A phenylalanine, set in a loop between charged residues, offered a broad aromatic surface on the target, a SnoaL-like domain-containing protein from Mycobacteriales. The binder was a 93-residue minibinder. Every structure and outcome described here was computed rather than measured, and real binding may differ.

Target sequence: MQGWEIDVREQVRQTLSDYTAATDRFDLHALAGCFAPDGVLEFTGGVEPLKGPAAIEAGLGSAMARDPDPHRQAPTHVRHHVSSIRFGSVNRDRVEVSSYFAVHTDVGLDHWGRYRDVLVEGDGRWLFAHRRITVDAFAAASLMR

Starting binder sequence: QKRLEGKKIVFKTETDDDSDYIKYVGKMTADDGKEYIITLVHNKDNPADFKVTAKDAKTKKEVKVEKYNNGAIIHLKDGQELFIPPYIKLAII

Predicted complex (target, then binder):
């Protein structure tokens, strides 16, 4: 494996970690900053994809008023664990990568799923051109469903 | 009294890198046309450690907020109630 490919793979891993850190700290702006100007955040089987950091921040920062479940506790911590990181094509300007995520909260394993990603190089950093998120399941005791 | 459902509030993050807390500020227009500024602050590492405040956007006067373990209820001036969750939906993704 050549040095440029090693460097690209490590920079891509950094961005995967930066996204995870942003989610676990609820940092909406930092999360949106992981995306390229035309980067797309997509959810399987759900809402319209969000295109560009401004739309991602606005879309994820939206809240809908709902009556609370009076017996449900808010999580005191959230931790995404990303694993089985599998690189597809790796080029000097474009990378395809997939992974699993498992989210732990106060109940232990809370929910899990898959990322399918395309990253591109921009301004000395690798950014998501596309992230497709599939939530495969929630635990019965999930605090986050 | 009727609790508002389905109201969309777009929060913007206001952060201080030296703080353990993250602040979200959003604006909401009630059914009577009054605008409110809503502030959600929570610990970066512990969303259960949160506080919600609200004020009339024009007068800047604070409105009553009741805190619960899993969110807060804002009592609007027209008598309606608005629920604010303790965190933004980032944690699912």
């Amino acid at each position: 494996m050549q040095g440029w490919e090693i460097d690209v793979r490590e920079q891509v891993r950094q961005t995967l970690s930066d996204y995870t850190a942003a989610t676990d700290r609820f940092d909406l702006h930092a999360l949106a900053g992981c995306f390229a100007p035309d980067g797309v955040l997509e959810f399987t089987g759900g809402v319209e994809p969000l295109k560009g950091p401004a739309a991602i921040e606005a879309g994820l920062g939206s809240a809908m008023a709902r009556d609370p479940d009076p017996h449900r506790q808010a999580p005191t911590h959230v931790r995404h664990h990303v694993s089985s990181i599998r690189f597809g094509s790796v080029n000097r300007d474009r990378v395809e990568v997939s992974s699993y995520f498992a989210v732990h909260t106060d109940v232990g394993l809370d929910h899990w799923g898959r990322y399918r990603d395309v990253l591109v190089e921009g301004d000395g950093r690798w950014l998501f051109a596309h992230r497709r998120i599939t939530v495969d399941a929630f635990a019965a005791a999930s605090l986050m469903r | 009294q009727k609790r508002l459902e389905g109201k969309k509030i777009v929060f913007k993050t206001e952060t201080d890198d030296d703080s353990d807390y993250i602040k979200y500020v959003g604006k909401m227009t009630a059914d009577d046309g009054k605008e409110y500024i809503i502030t959600l602050v929570h610990n970066k590492d512990n969303p259960a450690d949160f506080k919600v405040t609200a004020k009339d956007a024009k007068t800047k006067k604070e409105v009553k907020v009741e805190k619960y373990n899993n969110g807060a209820i804002i009592h609007l001036k027209d008598g309606q109630e608005l629920f604010i969750p303790p965190y933004i939906k980032l944690a699912i993704i």

That phenylalanine was the target's F26. In the starting model, binder residues Y24, H42, P47, Y87, L90 and A91 gathered around it. The binder's first strand ran alongside the target's G61 to A65, joined by backbone hydrogen bonds, while its C-terminal tail reached the target's F43, L60 and I133. Each trial made substitutions in the binder and was compared with the working design, the best found up to that point.

Following I9V in the first strand and A91G in the tail, the binder was predicted to hold the target about as tightly as before. V9 kept the backbone hydrogen bond to the target's A63, which needs no particular side chain. G91 gave up alanine's contacts with the target's F26, V78 and M144 but formed a backbone hydrogen bond to its H111, perhaps an even exchange. The starting sequence remained the working design.

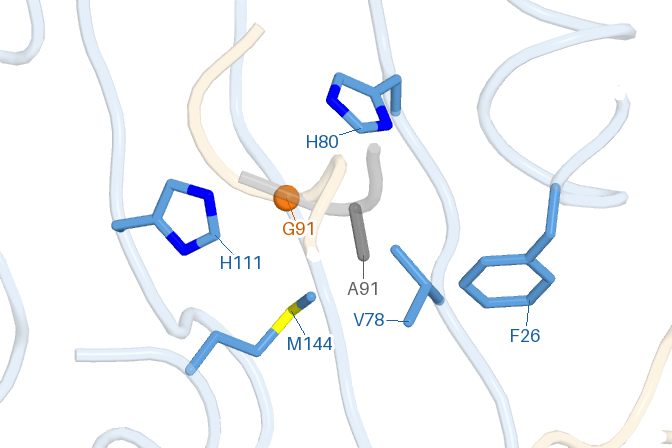
A91G near the target's F26, V78, H111 and M144, with the old side chain in gray, the new one in orange and target residues in blue. Only one of the repeated predictions is pictured each time, with dashes for its possible hydrogen bonds; the description keeps to bonds found in a majority of the models.

The modeled complex suggested that A91D alone left binding essentially unchanged. The binder shifted, and the aspartate lay loosely by the target's G59 and S62, away from the nonpolar patch that alanine had touched. Rearrangement may have spared it the cost of burying a charge. It was not kept.

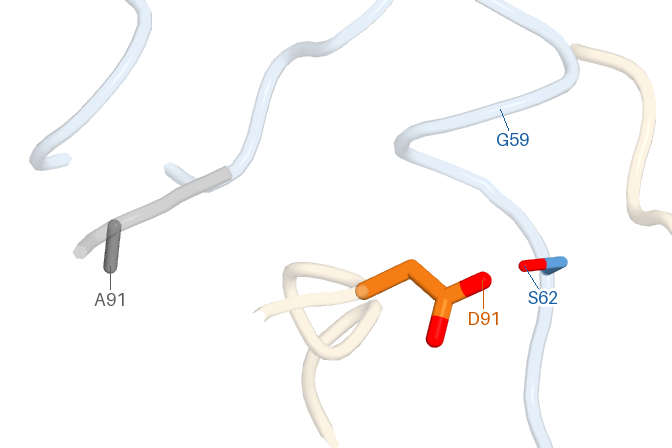
A91D near the target's G59 and S62, with the old binder laid onto the new pose.

For the variant with the loop substitutions K44Y and L90F, the interface was predicted to bind about equally well. Y44 still lay against the target's R25, without lysine's like charge. F90 stayed on the target's F26, L28 and L60, trading D27 for L31. Both changes looked chemically reasonable, but contacts were lost elsewhere, and neither was adopted.

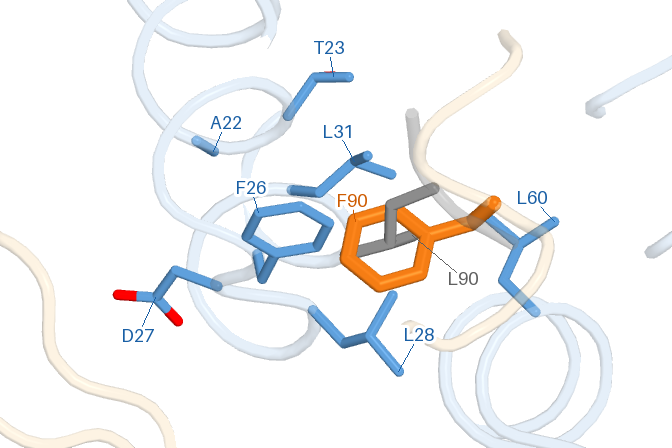
L90F among the target's F26, D27, L28, L31 and L60.

A48G, in a binder loop, was expected to leave the complex about as strong. Alanine had made a backbone hydrogen bond to the target's P75 and rested on its T76, whereas glycine only grazed them. Those contacts appeared dispensable, and the working design stayed as it was.

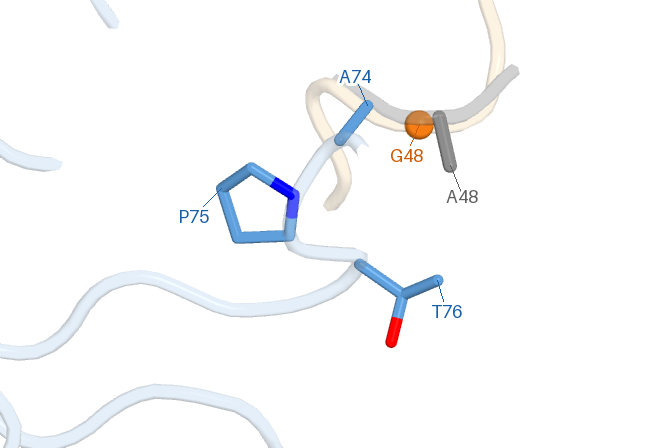
A48G beside the target's A74, P75 and T76.

K44Q and A91T together disfavored binding in the prediction. The complex could not be modeled reliably, so the fate of the old contacts, K44 with the target's R25 and A91 with its F26 patch, was unknown. Both positions had tolerated other residues, and the loss could not be assigned to either. The pair was discarded.

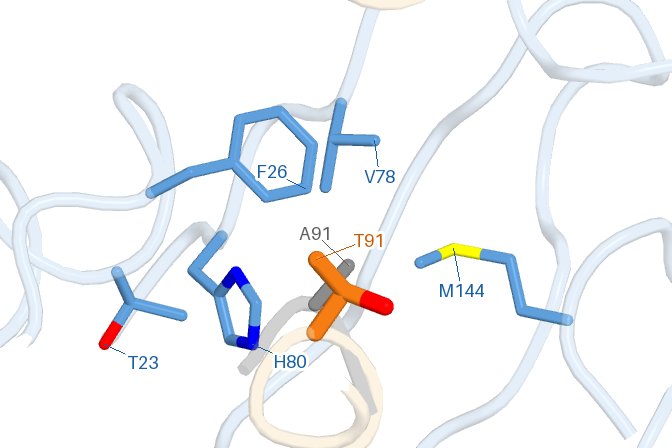
A91T near the target's F26, V78 and M144.

Given P47I in a loop and I92M in the tail, the variant was expected to surpass the working design. I47 retained proline's contacts with the target's F26, P75 and T76 and added a backbone hydrogen bond to T76; unlike proline, isoleucine has an amide hydrogen to donate. Position 92 exchanged a backbone bond to the target's H111 for one to H80, and the flexible methionine settled against its F26, V78 and M144. Either change could have helped, and both entered the working design.

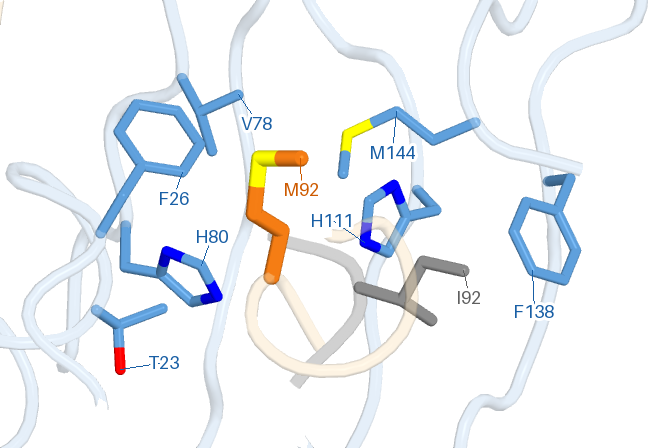
I92M among the target's F26, V78, H80, H111 and M144.

Following the loop substitutions T15E and M92R, the binder was predicted to bind less tightly. T15 had hydrogen-bonded to the target's D27, but glutamate, sharing that residue's charge, found no steady partner. R92 left methionine's nonpolar patch for the target's V135. Either new charge may have been ill suited, and neither was kept.

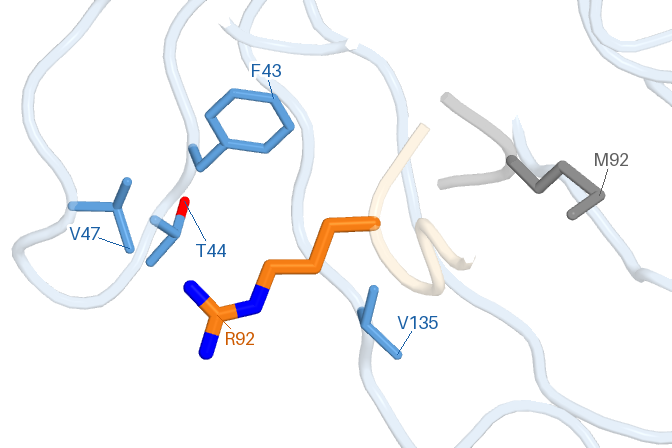
M92R near the target's F43, V47 and V135, with the old binder laid onto the new pose.

The model suggested that G6I, just before the first strand, loosened binding, although it gave no dependable arrangement of the complex. Glycine had made a backbone hydrogen bond to the target's A65. A branched side chain may have crowded this approach or restricted the loop's shape. Glycine was retained.

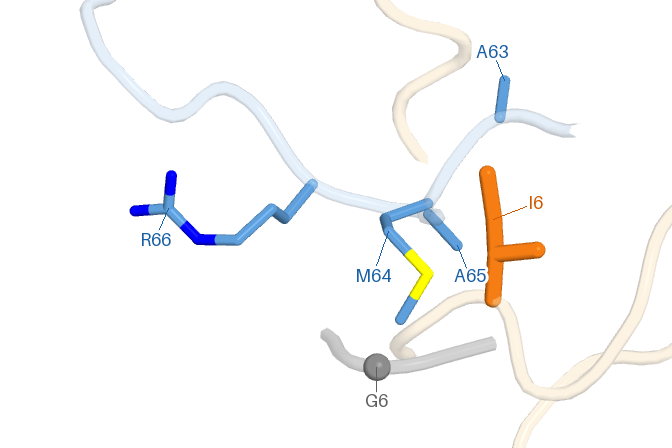
G6I beside the target's A63 to R66, with the variant laid onto the earlier design's pose.

For the Y24F variant, altered in the second strand, the interface was predicted to bind better. Removing the hydroxyl cost a hydrogen bond to the backbone of the target's F26, but the ring stayed against F26 and L28, and the binder's M92 gained contacts with the target's F43 and V47. A purely nonpolar ring evidently suited this surface better. Y24F joined the working design.

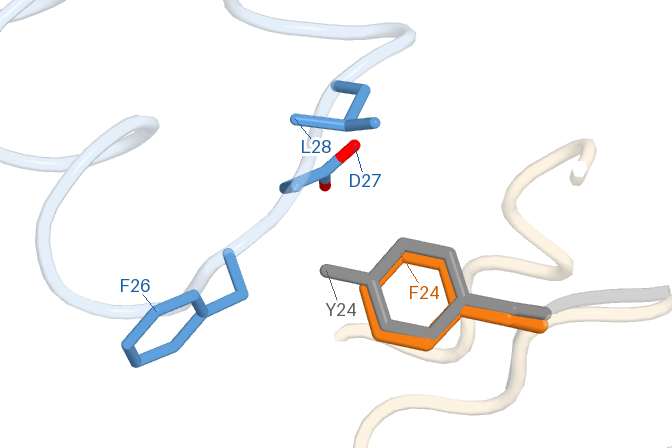
Y24F against the target's F26, D27 and L28.

G6A with K12L, before and within the first strand, was expected to weaken the complex greatly. L12 made closer contact with the target's E57 and A58 than lysine had, but A6 lost the backbone bond to its A65. The result agreed with a preference for glycine at position 6, although K12L might have contributed. Both were dropped.

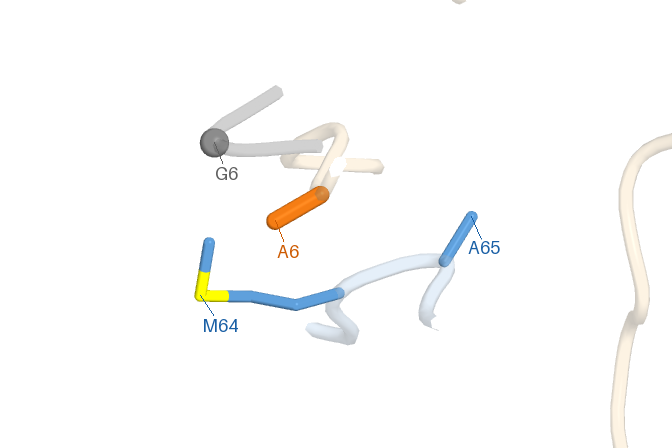
G6A beside the target's M64 and A65.

T13L in the first strand and I47N in a loop strongly disfavored predicted binding, and no trustworthy complex emerged. T13 had only skirted the target around L28 and E57, while I47 had rested on its F26, P75 and T76. Asparagine would be a poor match for that largely nonpolar surface, but the two effects could not be separated. Neither was carried forward.

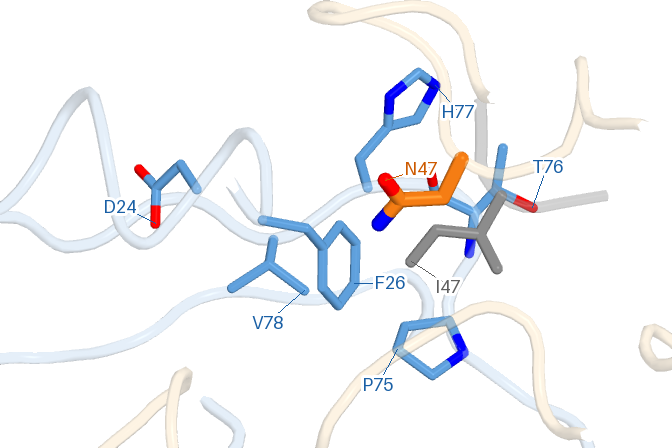
I47N near the target's F26, P75 and T76.

Given K8L and T13W, both in the first strand, the variant was expected to fall far short of the working design. Again the binder could not be placed with confidence. K8 had lain along the target's S62 and M64, and T13 at the interface rim. Both variants with a bulkier residue 13 had fared badly, hinting at limited room, though neither isolated it. The working design stood.

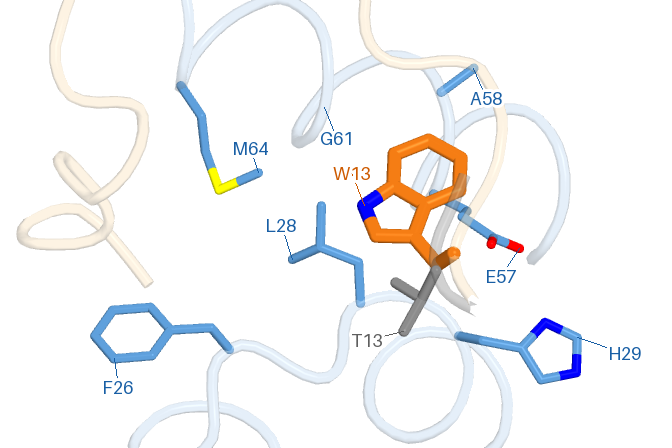
T13W near the target's L28, H29 and E57.

Following K8E in the first strand and P85A in a loop, the binder was predicted to bind much less tightly. E8 hydrogen-bonded to the target's S62 but lost lysine's contact with M64. Neither proline nor alanine at 85 touched the target steadily, so any effect there was probably indirect, perhaps through loop stiffness. The pair was set aside.

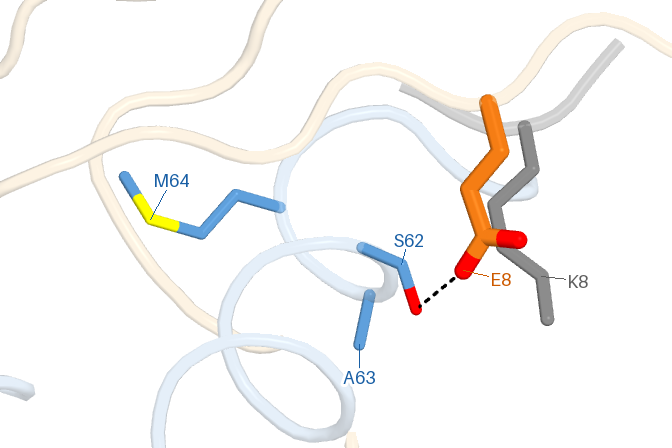
K8E beside the target's S62, A63 and M64.

The modeled complex suggested that F24L in the second strand, with D45T in a loop, loosened binding sharply. Leucine did not maintain the ring's contacts with the target's F26 and L28. T45 replaced a salt bridge to the target's R79 with a backbone hydrogen bond to H77. Either loss could have mattered, and the variant was rejected.

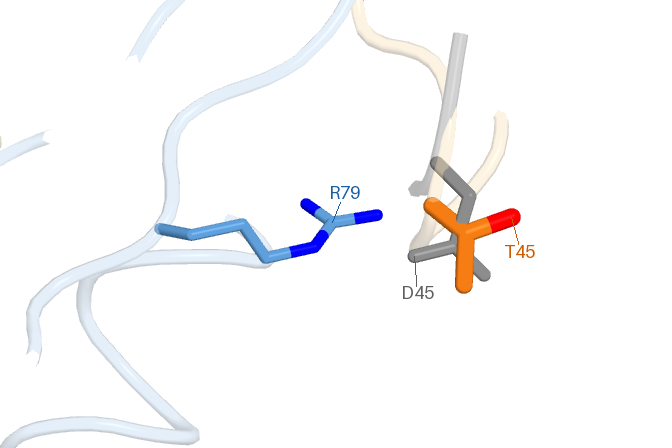
D45T near the target's R79.

For the variant with the strand substitutions I9V and F24E, the interface was predicted to bind far worse. E24 only brushed the target's L28, and V9 lost the backbone bond to its A63. Since I9V had been tolerated in an earlier pair, the likelier cause was replacing an aromatic ring with a charge beside a nonpolar surface. Neither was kept.

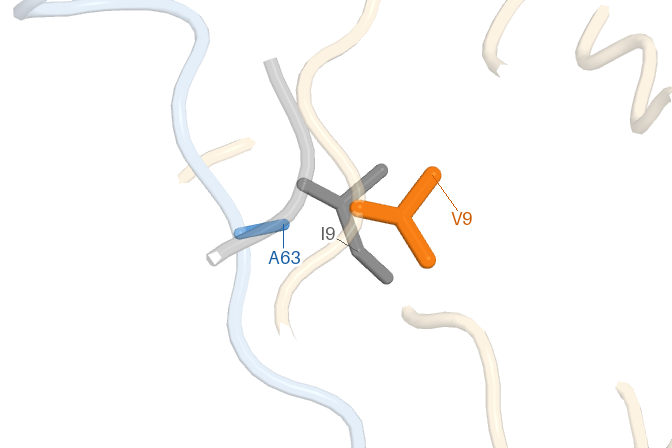
I9V beside the target's A63.

The loop substitutions T15S and I88P were expected to strengthen the complex. S15 gave up threonine's hydrogen bond to the target's D27. Whereas I88 had only skimmed the surface, proline nestled against the target's L28, G61 and S62. The binder shifted, its T13 gaining a hydrogen bond to the target's E57 and its G6 losing the one to A65. Proline's compact, rigid ring was a plausible source of the gain, though it was not tested alone. Both entered the working design.

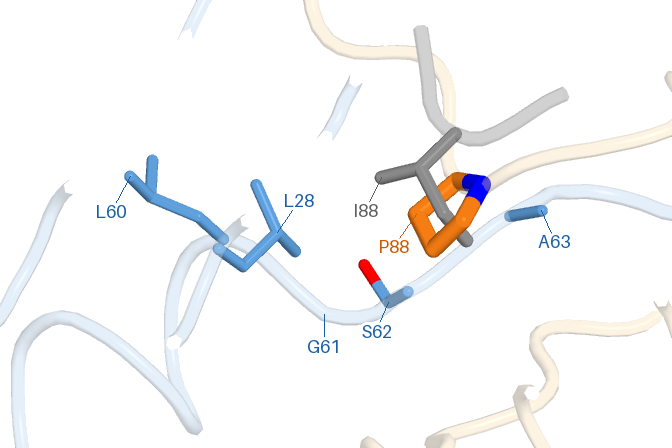
I88P against the target's L28, G61 and S62.

H42L in the third strand and P85G in a loop disfavored binding in the model. L42 touched the target's F26 but could not reproduce histidine's hydrogen bond to the backbone of R25. G85 traded proline's contact with the target's A63 for a backbone bond to M64. The binder moved, and its K7 and I9 lost their backbone pairing, which may have outweighed the new contacts. The pair was not adopted.

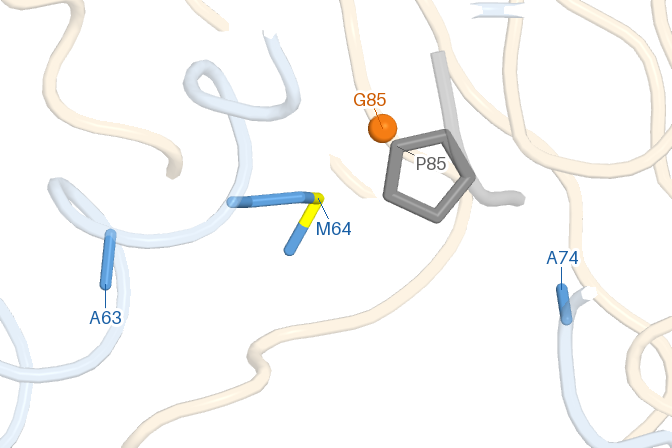
P85G near the target's A63, M64 and A74.

Given the loop substitutions N70E and K77E, the variant was expected to fall well below the working design. N70 had hydrogen-bonded to the backbone of the target's A74 and lain against A74 and T76. Glutamate turned instead to the target's R66 and R72, forming a salt bridge with R66. Position 77 had no steady contact in either form. Both were discarded.

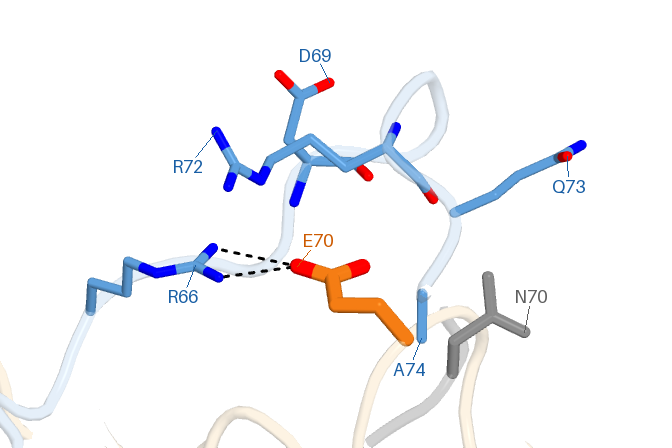
N70E near the target's R66, R72 and A74, with the old binder laid onto the new pose.

Following N70E alone, the binder was predicted to bind much less tightly, so K77E was not needed for such a loss. E70 again bridged to the target's R66, while the binder's neighboring N69 lost its contacts with the target's D69, R72 and A74. The salt bridge apparently could not repay the disruption of this hydrogen-bonded loop. Asparagine was retained.

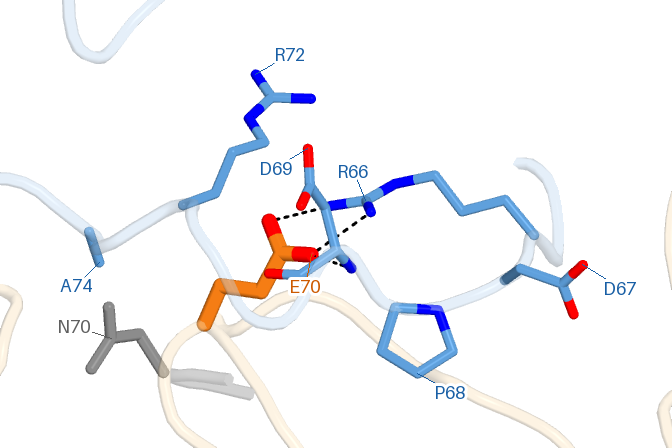
N70E near the target's R66, D69, R72 and A74, with the old binder laid onto the new pose.

The best design overall carried T15S, Y24F, P47I, I88P and I92M. It was predicted to bind far better than the start, with a confidently modeled interface.

Final binder sequence: QKRLEGKKIVFKTESDDDSDYIKFVGKMTADDGKEYIITLVHNKDNIADFKVTAKDAKTKKEVKVEKYNNGAIIHLKDGQELFIPPYPKLAMI

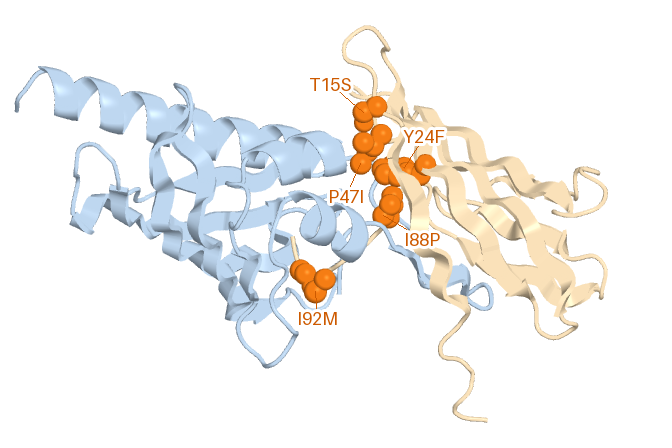
The whole final complex, with the target in pale blue, the binder in pale orange and side chains that differ from the start as orange spheres.

The predictions favored a binder that covered the target's F26 and L28 region with nonpolar side chains: phenylalanine at binder position 24, isoleucine at 47 and a compact proline at 88, supported by Y87 and I93. Methionine at 92 accompanied an improvement, but its contacts did not persist in the final model. They also favored backbone pairing of binder residues 7, 9 and 11 with the target's G61 to A65, and neutral polar side chains at 13, 42, 69 and 70, where asparagines gripped the target's loop from D69 to A74.

The clearest things to avoid, on these predictions, were glutamate at 70 and a bulky replacement for glycine at 6. Paired substitutions added weaker warnings against losing the ring at 24, enlarging 13, replacing K8 or P85, and placing polar or charged side chains at 47 or 92. Throughout, the models favored nonpolar fit and intact backbone hydrogen bonding over newly introduced charges.